The target is an acyl-CoA thioesterase from Archaea, and the binder is a 65-residue minibinder.

Target sequence: MFSSTTEQRVYYADTDHGGVAYYASYLRRFEVGRTELLRELGIEQGELDREGILLPVVEVKCEYKSPALYNDIILIETSIMKIGNKSITFSYGILRKEGRKLLAQGHTVNVFAKGTSSTEIPPDIRKKLEKS

Starting binder sequence: RLSFLSKEEAARKVVRSILNGPDDVDVEVDRDRNSVTVRFPFDGDLTFEKIERAMQEIIRLFFSS

Predicted starting complex, target first:
């Protein structure tokens, strides 16, 4: 199973005025992790854009265990849970690096789309997804 | 506080309002796991910003105070 880990610091701008990161910001962290995992597989935003392919989210689940705090270093661990005909399910874990405490976990289902229509995963992209 | 008894209904209203969309958005809230699941049909007009905003409002209503 291929996985990717991205490290980010929680800055004050990522928090409320009390120094606690908004729980909803974990979805933005999911997006970061997904983007980096695809990049590591050789699937970059520019390539998708040139082919007119979008990867919209049609399902998101987030389990909120603890907030991230100002100046935490978090680990965004992302993996592919399922590769469908037109979709990918990504799995996410957000951990505080110190002690590897799980702060949040969840998944997204993303659909390959051209314009307003879903499309099958292009063969060249499917090969990249499956080489892990 | 009493809104806890109708969280899924409130969540659906919030999401529907933010997405400015029809009744085909599905929201599940699990208090025991502190989790939220949102599902929506692909229609090509999806923006992650709207979904994130909807999730933020759900979290504020149900998990942050």
């Amino acid at each position: 199973m291929f996985s990717s880990t991205t490290e980010q610091r929680v800055y004050y701008a990522d928090t409320d005025h009390g120094g606690v990161a908004y729980y909803a910001s974990y979805l933005r962290r999911f997006e970061v992790g997904r983007t980096e995992l695809l990049r590591e597989l050789g699937i970059e935003q520019g390539e998708l854009d040139r082919e007119g392919i979008l990867l919209p989210v049609v399902e998101v689940k987030c389990e909120y265990k603890s907030p991230a705090l100002y100046n935490d270093i978090i680990l965004i661990e992302t993996s592919i849970m399922k590769i469908g005909n037109k979709s990918i399910t990504f799995s996410y874990g957000i951990l505080r690096k110190e002690g590897r405490k799980l702060l949040a976990q969840g998944h997204t289902v993303n659909v390959f789309a051209k314009g307003t229509s879903s499309t099958e995963i292009p063969p060249d992209i499917r090969k990249k997804l499956e080489k892990s | 506080r009493l809104s806890f008894l109708s969280k899924e209904e409130a969540a659906r209203k919030v999401v529907r309002s933010i997405l400015n969309g029809p009744d085909d958005v599905d929201v599940e809230v699990d208090r025991d796991r502190n989790s939220v699941t949102v599902r929506f049909p692909f229609d090509g007009d999806l923006t992650f910003e709207k979904i994130e905003r909807a999730m933020q409002e759900i979290i504020r209503l149900f998990f942050s105070s």

Every structure and every outcome described here comes from a computer model's prediction, not from a laboratory measurement.

What happens when an aromatic side chain on the binder's second helix becomes a positively charged one? The first step is a single swap, F48K. In the starting design, which serves as the first reference, the binder's Phe48 lies against the target's Leu27, Glu31 and Val57, a mix of two hydrophobic residues and one acid. By the score, the swap makes no real difference, so the reference stays as it was. Lys48 forms a salt bridge with the target's Glu31 but no longer touches Leu27 or Val57. A plausible reading is that the gain in charge pairing and the loss of hydrophobic contact roughly cancel.

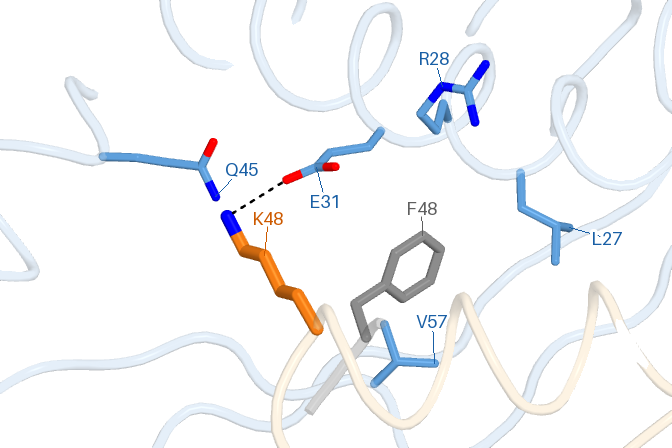
Close-up of F48K, with the old side chain in gray, the new one in orange and the target's Leu27, Arg28, Glu31, Gln45 and Val57 in blue. Only one of the repeated predictions is pictured each time, with dashes for its possible hydrogen bonds; the description keeps to bonds found in a majority of the models.

Can two hydrophobic positions be reshaped together? This step pairs V38W, in the middle of the binder's second strand, with F42M, in the loop that follows it. Val38 holds a backbone-to-backbone hydrogen bond with the target's Val60, while Phe42 sits among the target's Pro56, Ala113, Thr116 and Ser117. Predicted affinity is essentially unchanged, and neither swap is carried forward. Trp38 keeps the backbone bond and adds side-chain contact with Val60; Met42 trades Pro56 and Thr116 for Val111 and Ser118, still near Ala113 and Ser117. Because the swaps came together, a benefit from one could be hiding a cost from the other, and the contacts don't settle it.

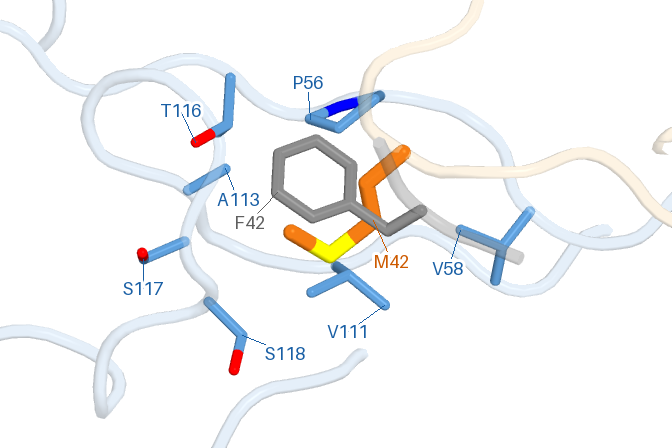
Close-up of F42M, showing the target's Pro56, Val58, Val111, Ala113, Thr116, Ser117 and Ser118.

What if position 38 takes a smaller hydrophobic side chain than tryptophan? The step is V38L alone, again starting from a valine whose steady contact with the target is the backbone bond to Val60. This version outperforms the reference in silico, and Leu38 is kept. The backbone bond remains, and the leucine side chain now also rests against the target's Val60. The likely reason is simple: leucine is somewhat larger than valine and equally nonpolar, so it can bury more hydrophobic surface against another hydrophobic residue.

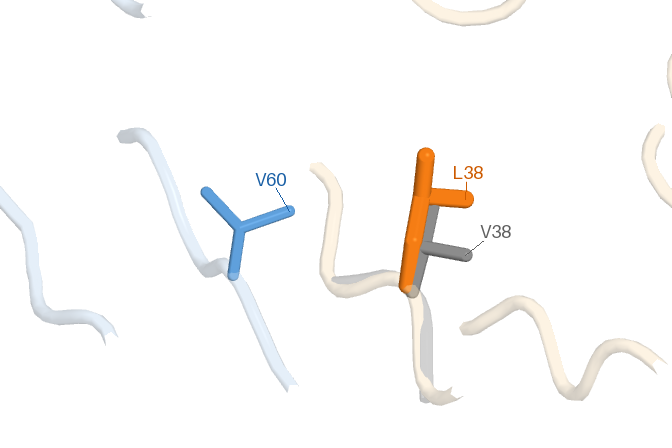
Close-up of V38L beside the target's Val60.

Next, what does a long, charged side chain do near the start of the same strand, alongside a change of shape in the loop? The step combines N34R with F42L. The binder's Asn34 pairs with the target's Tyr64 through backbone atoms only, and Phe42 now reaches Pro56, Val58, Val111, Ala113, Thr116, Ser117 and Ser118 on the target. The pair is predicted to bind more tightly than the reference, and both swaps are carried forward. Arg34 keeps the strand pairing and its side chain adds a hydrogen bond to the backbone of Tyr64. Leu42 touches slightly fewer residues, giving up Val58 and Ala113. The added hydrogen bond is a reasonable candidate for the gain, but nothing here separates it from the effect of the leucine.

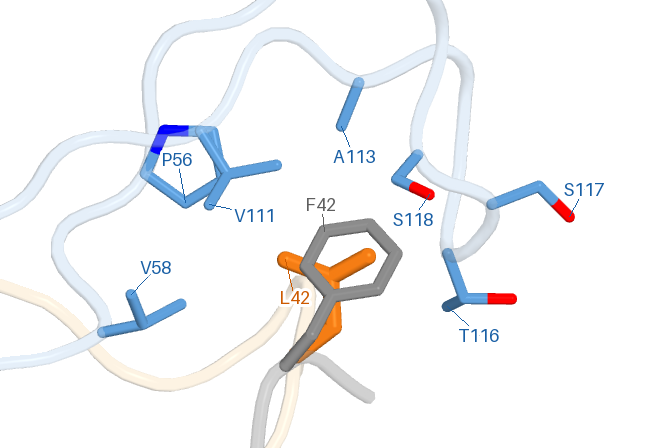
Close-up of F42L, with the target's Pro56, Val58, Val111, Ala113, Thr116, Ser117 and Ser118.

Could an acid work at helix position 48, where the target offers both a negative and a positive residue? This step has three swaps: V27L, F48E and Q56A. Val27, on the binder's first strand, has no steady contact with the target. Phe48 touches the target's Leu27, Arg28, Glu31 and Val57, and Gln56, further along the helix, touches Tyr22 and Ala24. The trio is superior by the score and becomes part of the reference. Glu48 forms a salt bridge with the target's Arg34 and still touches Val57, though it also sits close to the like-charged Glu31. Ala56 keeps only Ala24, Leu27 on the binder still makes no steady contact, and the binder's Thr37 and Leu38 each lose a side-chain contact. The new salt bridge may well help, but the three swaps can't be told apart.

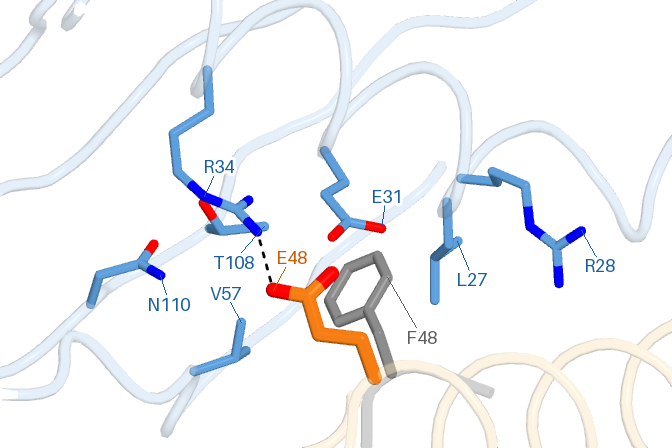
Close-up of F48E, with the target's Leu27, Arg28, Glu31, Arg34, Val57, Thr108 and Asn110.

Does the acid at helix position 52 earn its place? The swap is E52S. In the reference, the binder's Glu52 lies against the target's Ala24 and Arg28. Its replacement scores level with it, and Glu52 stays. Ser52 touches the target's Leu27 instead. The lack of any clear change suggests that the glutamate's contact with Arg28, in this pose, contributes little that a small polar residue can't make do without.

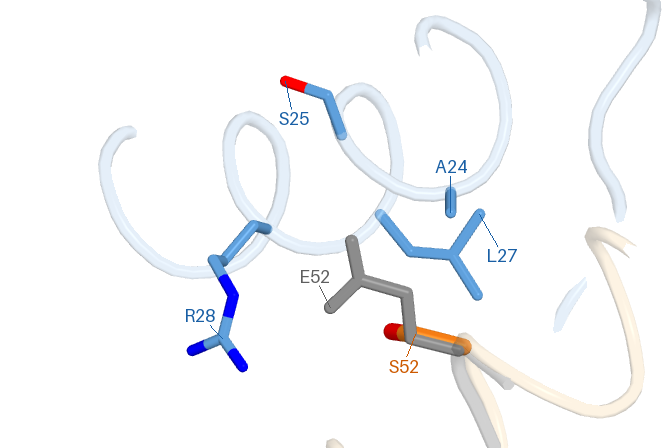
Close-up of E52S, with the target's Ala24, Ser25, Leu27 and Arg28.

How does the interface take two large aromatics on the helix, together with a change to a charged strand residue? This step joins R39H, I51Y and E52W. The binder's Arg39 makes a salt bridge with the target's Glu59; Ile51 only grazes Leu27, Val57 and Val60; Glu52 touches Ala24 and Arg28. The triple swap underperforms in silico by a wide margin, and the reference is left alone. His39 still hydrogen-bonds to Glu59, Tyr51 settles against Val57 and Val60, and Trp52 meets Leu27, Arg28 and Glu31. On paper, then, contacts are gained. One possible cost is the weaker charge pairing at position 39, since histidine is often neutral where arginine is positive, but crowding from the aromatics is just as open a possibility.

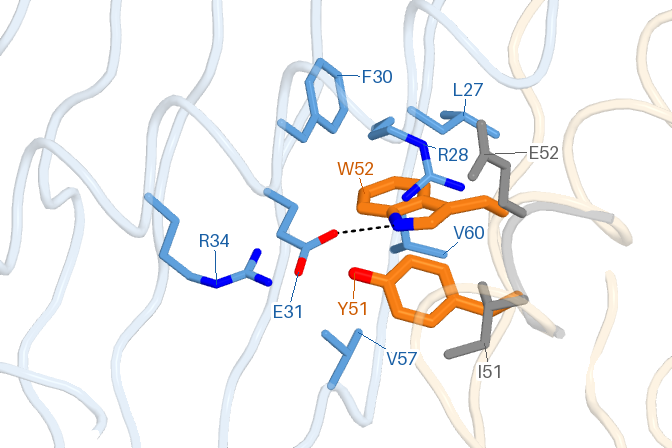
Close-up of E52W and I51Y, with the target's Leu27, Arg28, Phe30, Glu31, Arg34, Val57 and Val60.

Is there anything to gain from a slightly bigger side chain at strand position 36? The swap is V36I. The binder's Val36 holds a backbone-to-backbone hydrogen bond with the target's Cys62. Predicted affinity barely moves, and the valine remains. Ile36 keeps that bond and adds contact with the target's Tyr64. The extra hydrophobic contact doesn't register in the score, and the contacts don't say why.

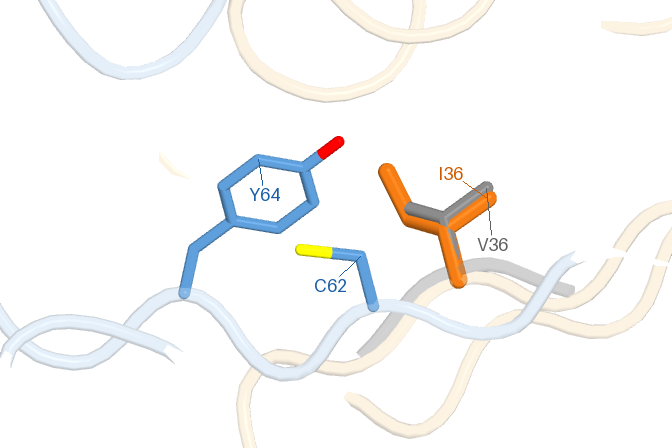
Close-up of V36I, with the target's Cys62 and Tyr64.

What if a large hydrophobic residue near the end of the helix is cut down to almost nothing? The swap is I59A. The binder's Ile59 rests against two target tyrosines, Tyr23 and Tyr64. With alanine there, the design is predicted to bind more tightly, and Ala59 joins the reference. The new residue touches only Tyr64, but its neighbors shift: the binder's Val36 now meets Tyr64, Glu52 meets Ser25, and Ala56 moves from Ala24 to Tyr23. Since this swap was made alone, the gain belongs to it. The smaller side chain may leave room for these surrounding residues to sit closer to the target.

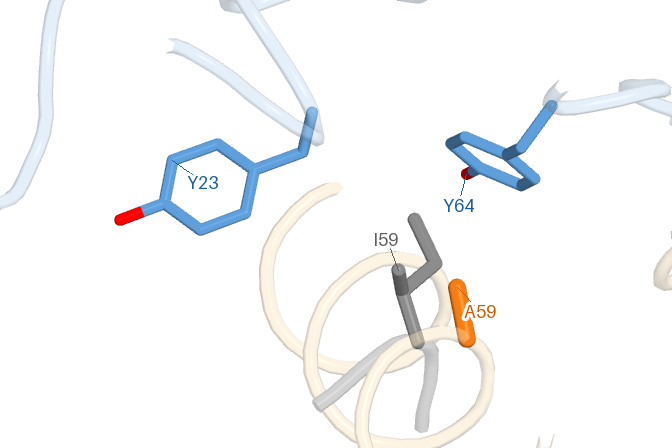
Close-up of I59A, with the target's Tyr23 and Tyr64.

Does it matter whether the hydrophobic residue at position 63, close to the binder's C-terminal end, is aromatic? The swap is F63I. In the reference, Phe63 lies against the target's Tyr64. The isoleucine version is inferior by the score, so the phenylalanine stays. Ile63 leaves Tyr64 and touches the target's Tyr23 instead. Around it, the binder's Arg34 gains a hydrogen bond to Tyr23, while Ala56 and Arg60 lose their contacts with that same tyrosine. A flat aromatic ring may simply suit Tyr64 better than a branched aliphatic chain does.

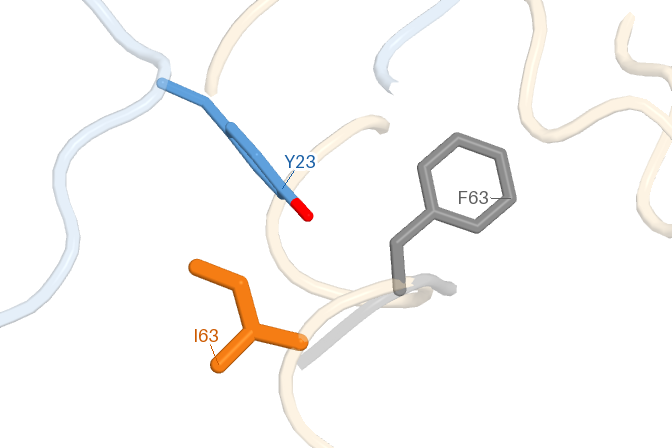
Close-up of F63I, with the old binder laid onto the new pose and the target's Tyr23 shown.

Can the strand take an acid and a smaller hydrophobic residue while the helix takes an aromatic? This step brings together V36E, F40I and A59F. In the reference, the binder's Val36 pairs with Cys62 through its backbone and touches Tyr64; Phe40 pairs with Val58 through its backbone and lies against Val57 and Val58; Ala59 touches Tyr64. The combination is predicted to bind more weakly, and none of it is kept. Glu36 hydrogen-bonds to Tyr64, and Phe59 still touches that tyrosine, but Ile40 keeps only its backbone bond. The binder's Ala56 and Arg60 also lose contact with Tyr23. The lost hydrophobic contact at position 40 is one likely contributor, though the step can't assign blame.

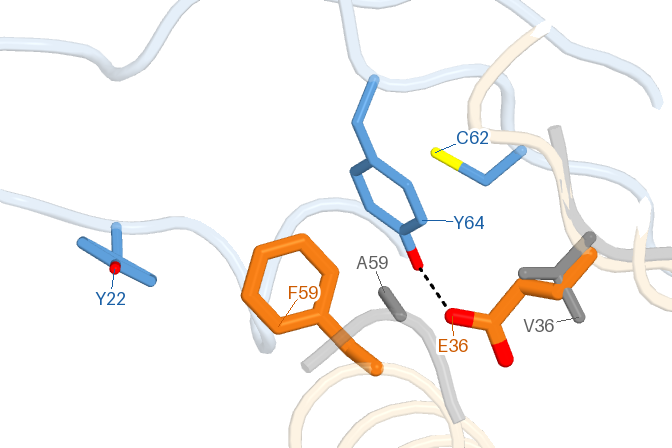
Close-up of V36E and A59F, with the target's Tyr22, Cys62 and Tyr64.

What about a residue that doesn't reach the target at all? The swap is S64G, in the binder's C-terminal tail, where Ser64 has no steady contact with the target. The two versions are tied by the score, and the serine stays. Gly64 makes no steady contact either, which fits the flat result.

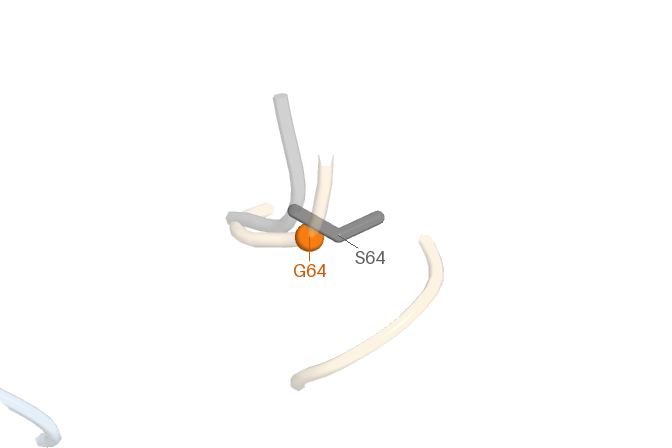
Close-up of S64G, where no target residue is near enough to be drawn.

Would more reach on the helix and more bulk on the strand add anything? The step pairs T37I with A56Q. The binder's Thr37 lies against the target's Lys61, and Ala56 lies against Tyr23. Predicted affinity holds steady, and the reference doesn't change. Ile37 still touches Lys61. Gln56 hydrogen-bonds to the backbone of Tyr23 and touches both Tyr23 and Ala24. The added contacts bring no visible benefit; perhaps fixing a flexible glutamine in place costs about as much as its hydrogen bond returns, though an offset between the two swaps is also possible.

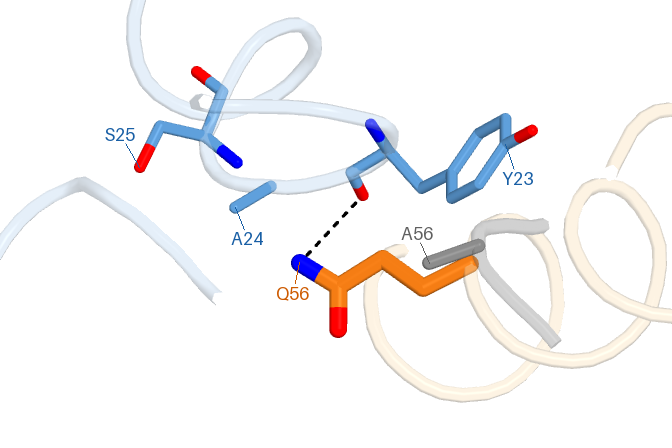
Close-up of A56Q, with the target's Tyr23, Ala24 and Ser25.

Does the charge at helix position 60 matter? This step reverses it with R60E and adds S64G again. The binder's Arg60 touches the target's Tyr23, while Ser64 touches nothing steadily. The pair performs on a par with the reference, which is retained. Glu60 and Gly64 both make only fleeting contact with Tyr23. Tyrosine carries no charge of its own under ordinary conditions, so the sign of the charge beside it may matter little.

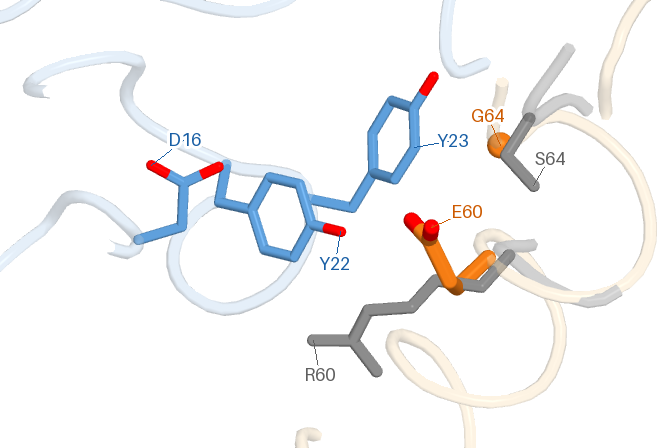
Close-up of R60E and S64G, with the target's Asp16, Tyr22 and Tyr23.

Can the loop position accept an aromatic that also carries a hydroxyl group? The step is L42Y with I51T. The binder's Leu42 sits among the target's Pro56, Ala113, Thr116, Ser117 and Ser118, and Ile51 grazes Leu27, Val57 and Val60. Together the swaps underperform the reference in silico, and both are dropped. Tyr42 gains a hydrogen bond to the backbone of the target's Gly115 but loses Ser117 and Ser118, while Thr51 grazes only Leu27 and Val60. Threonine is more polar than isoleucine, so it may suit this hydrophobic patch less well, but the tyrosine could equally be responsible.

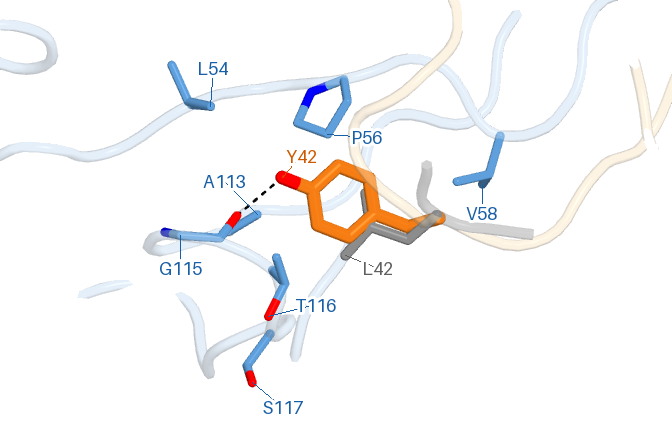
Close-up of L42Y, with the target's Leu54, Pro56, Val58, Ala113, Gly115, Thr116 and Ser117.

What if the charge facing the target's Glu59 is reversed? The step is L38V, R39E and E52V. In the reference, the binder's Leu38 pairs with Val60 through its backbone, Arg39 forms its salt bridge with Glu59, and Glu52 touches Ser25 and Leu27. This version is predicted to bind more weakly, and the reference stands. Glu39 now sits close to Glu59, two negative charges side by side. Val38 keeps the backbone bond, and Val52 touches Leu27 and Arg28. Elsewhere the binder's Glu49 picks up a salt bridge with Arg28, but Ala56 and Arg60 lose Tyr23. Repulsion between the two acids is the most natural explanation, with the caveat that three residues changed at once.

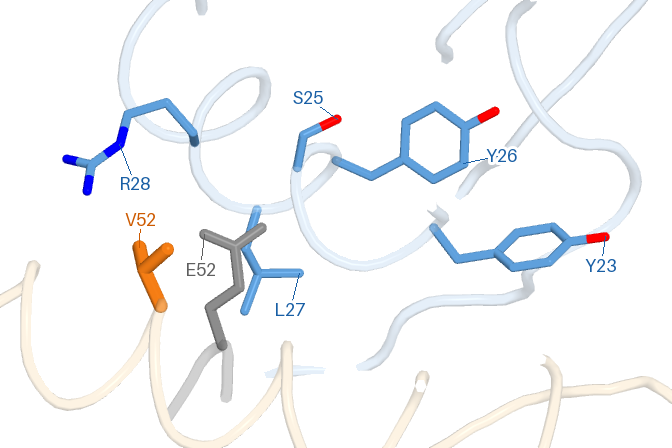
Close-up of E52V, with the target's Tyr23, Ser25, Tyr26, Leu27 and Arg28.

Does R60E behave differently on its own? Here it is the only swap, replacing the arginine that touches the target's Tyr23. Once more predicted affinity stays put, and Arg60 is retained. Glu60 still touches Tyr23. This agrees with the earlier paired step: either charge seems to be tolerated beside this tyrosine.

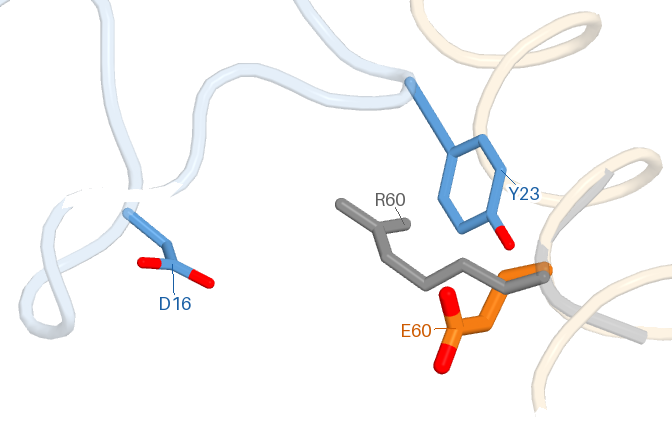
Close-up of R60E, with the target's Asp16 and Tyr23.

How much do the polar and charged positions tolerate when several change together? The step is L38H, R39H and E48Q. Leu38 has its backbone bond to Val60, Arg39 its salt bridge with Glu59, and the binder's Glu48 its salt bridge with the target's Arg34, along with contact with Val57. Predicted affinity decreases sharply, and all three swaps are discarded. His38 keeps the backbone bond, His39 hydrogen-bonds to Glu59, and Gln48 makes only passing contact with Leu27, Glu31, Arg34 and Val57. Glutamine has no charge, so the salt bridge with Arg34 is gone. That loss and the weakened pairing at position 39 probably both count, in proportions the step can't reveal.

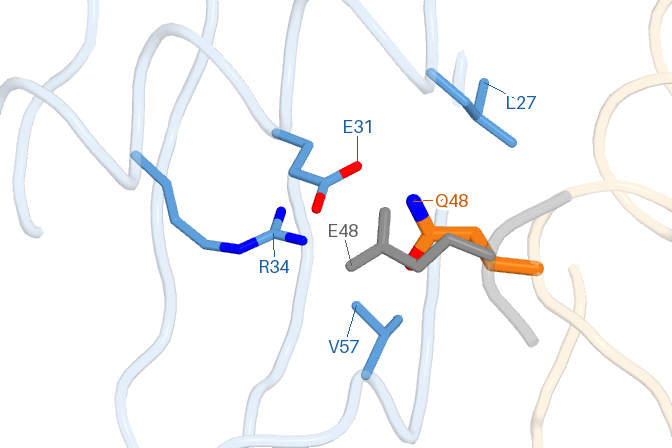
Close-up of E48Q, with the target's Leu27, Glu31, Arg34 and Val57.

What does the aromatic ring at strand position 40 contribute? The step removes it with F40G and also makes A59I, returning isoleucine to the helix. Phe40 lies against the target's Val57 and Val58 and pairs with Val58 through its backbone; Ala59 touches Tyr64. The result is far inferior by the score, and the reference is unchanged. Gly40 retains only the backbone bond, and Ile59 touches Tyr23 rather than Tyr64. The binder's Val36 and Phe63 also lose Tyr64. Removing a whole hydrophobic side chain is probably a large part of the cost, though Ile59 was already the weaker choice when tested alone and may add to it.

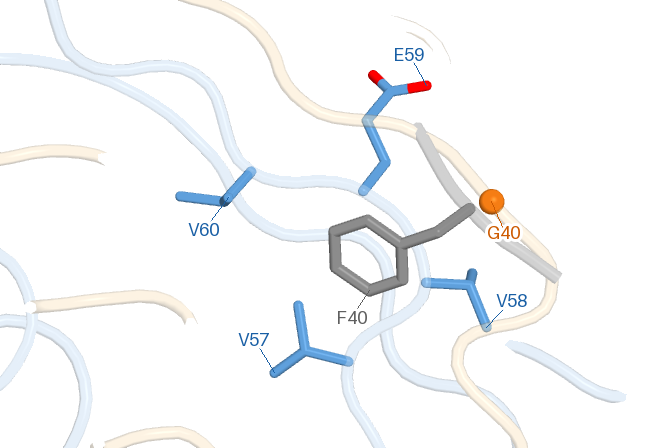
Close-up of F40G, with the target's Val57, Val58, Glu59 and Val60.

The reference that remains is the best design overall, and it is predicted to bind far more tightly than the starting one. It differs from the start by V27L, N34R, V38L, F42L, F48E, Q56A and I59A.

Final binder sequence: RLSFLSKEEAARKVVRSILNGPDDVDLEVDRDRRSVTLRFPLDGDLTEEKIERAMAEIARLFFSS

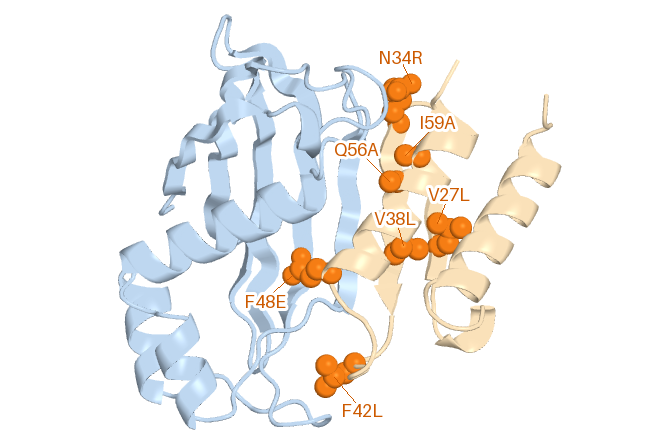
The whole final complex, with the target in pale blue, the binder in pale orange and the side chains that differ from the start as orange spheres.

What, then, do the predictions favor against this target? First, a binder strand that pairs through its backbone with the target's Val58, Val60, Cys62 and Tyr64. Along it, position 38 favors leucine, the one swap there tested alone. Position 40 appears to want its phenylalanine against Val57 and Val58, since both steps that replace it score worse, though each carried other swaps. Position 39 seems to need arginine opposite Glu59: histidine and glutamate appear only in losing combinations. Arginine at position 34 and leucine at loop position 42 arrived together in a better design, so their separate worth is unknown.

On the helix, position 59 favors a small alanine near Tyr64, and position 63 favors phenylalanine over isoleucine. Glutamate at 48 can pair with the target's Arg34 and looks favorable, but it was never tested alone. Position 52 tolerates serine, while tryptophan and valine there come only in weaker combinations. Positions 60 and 64 look forgiving, and so does 36 when the change is to isoleucine.

The things to avoid are a negative charge facing Glu59, the loss of the ring at position 40, and bulk at position 59. More contacts are no guarantee either: several swaps here add them without raising predicted affinity.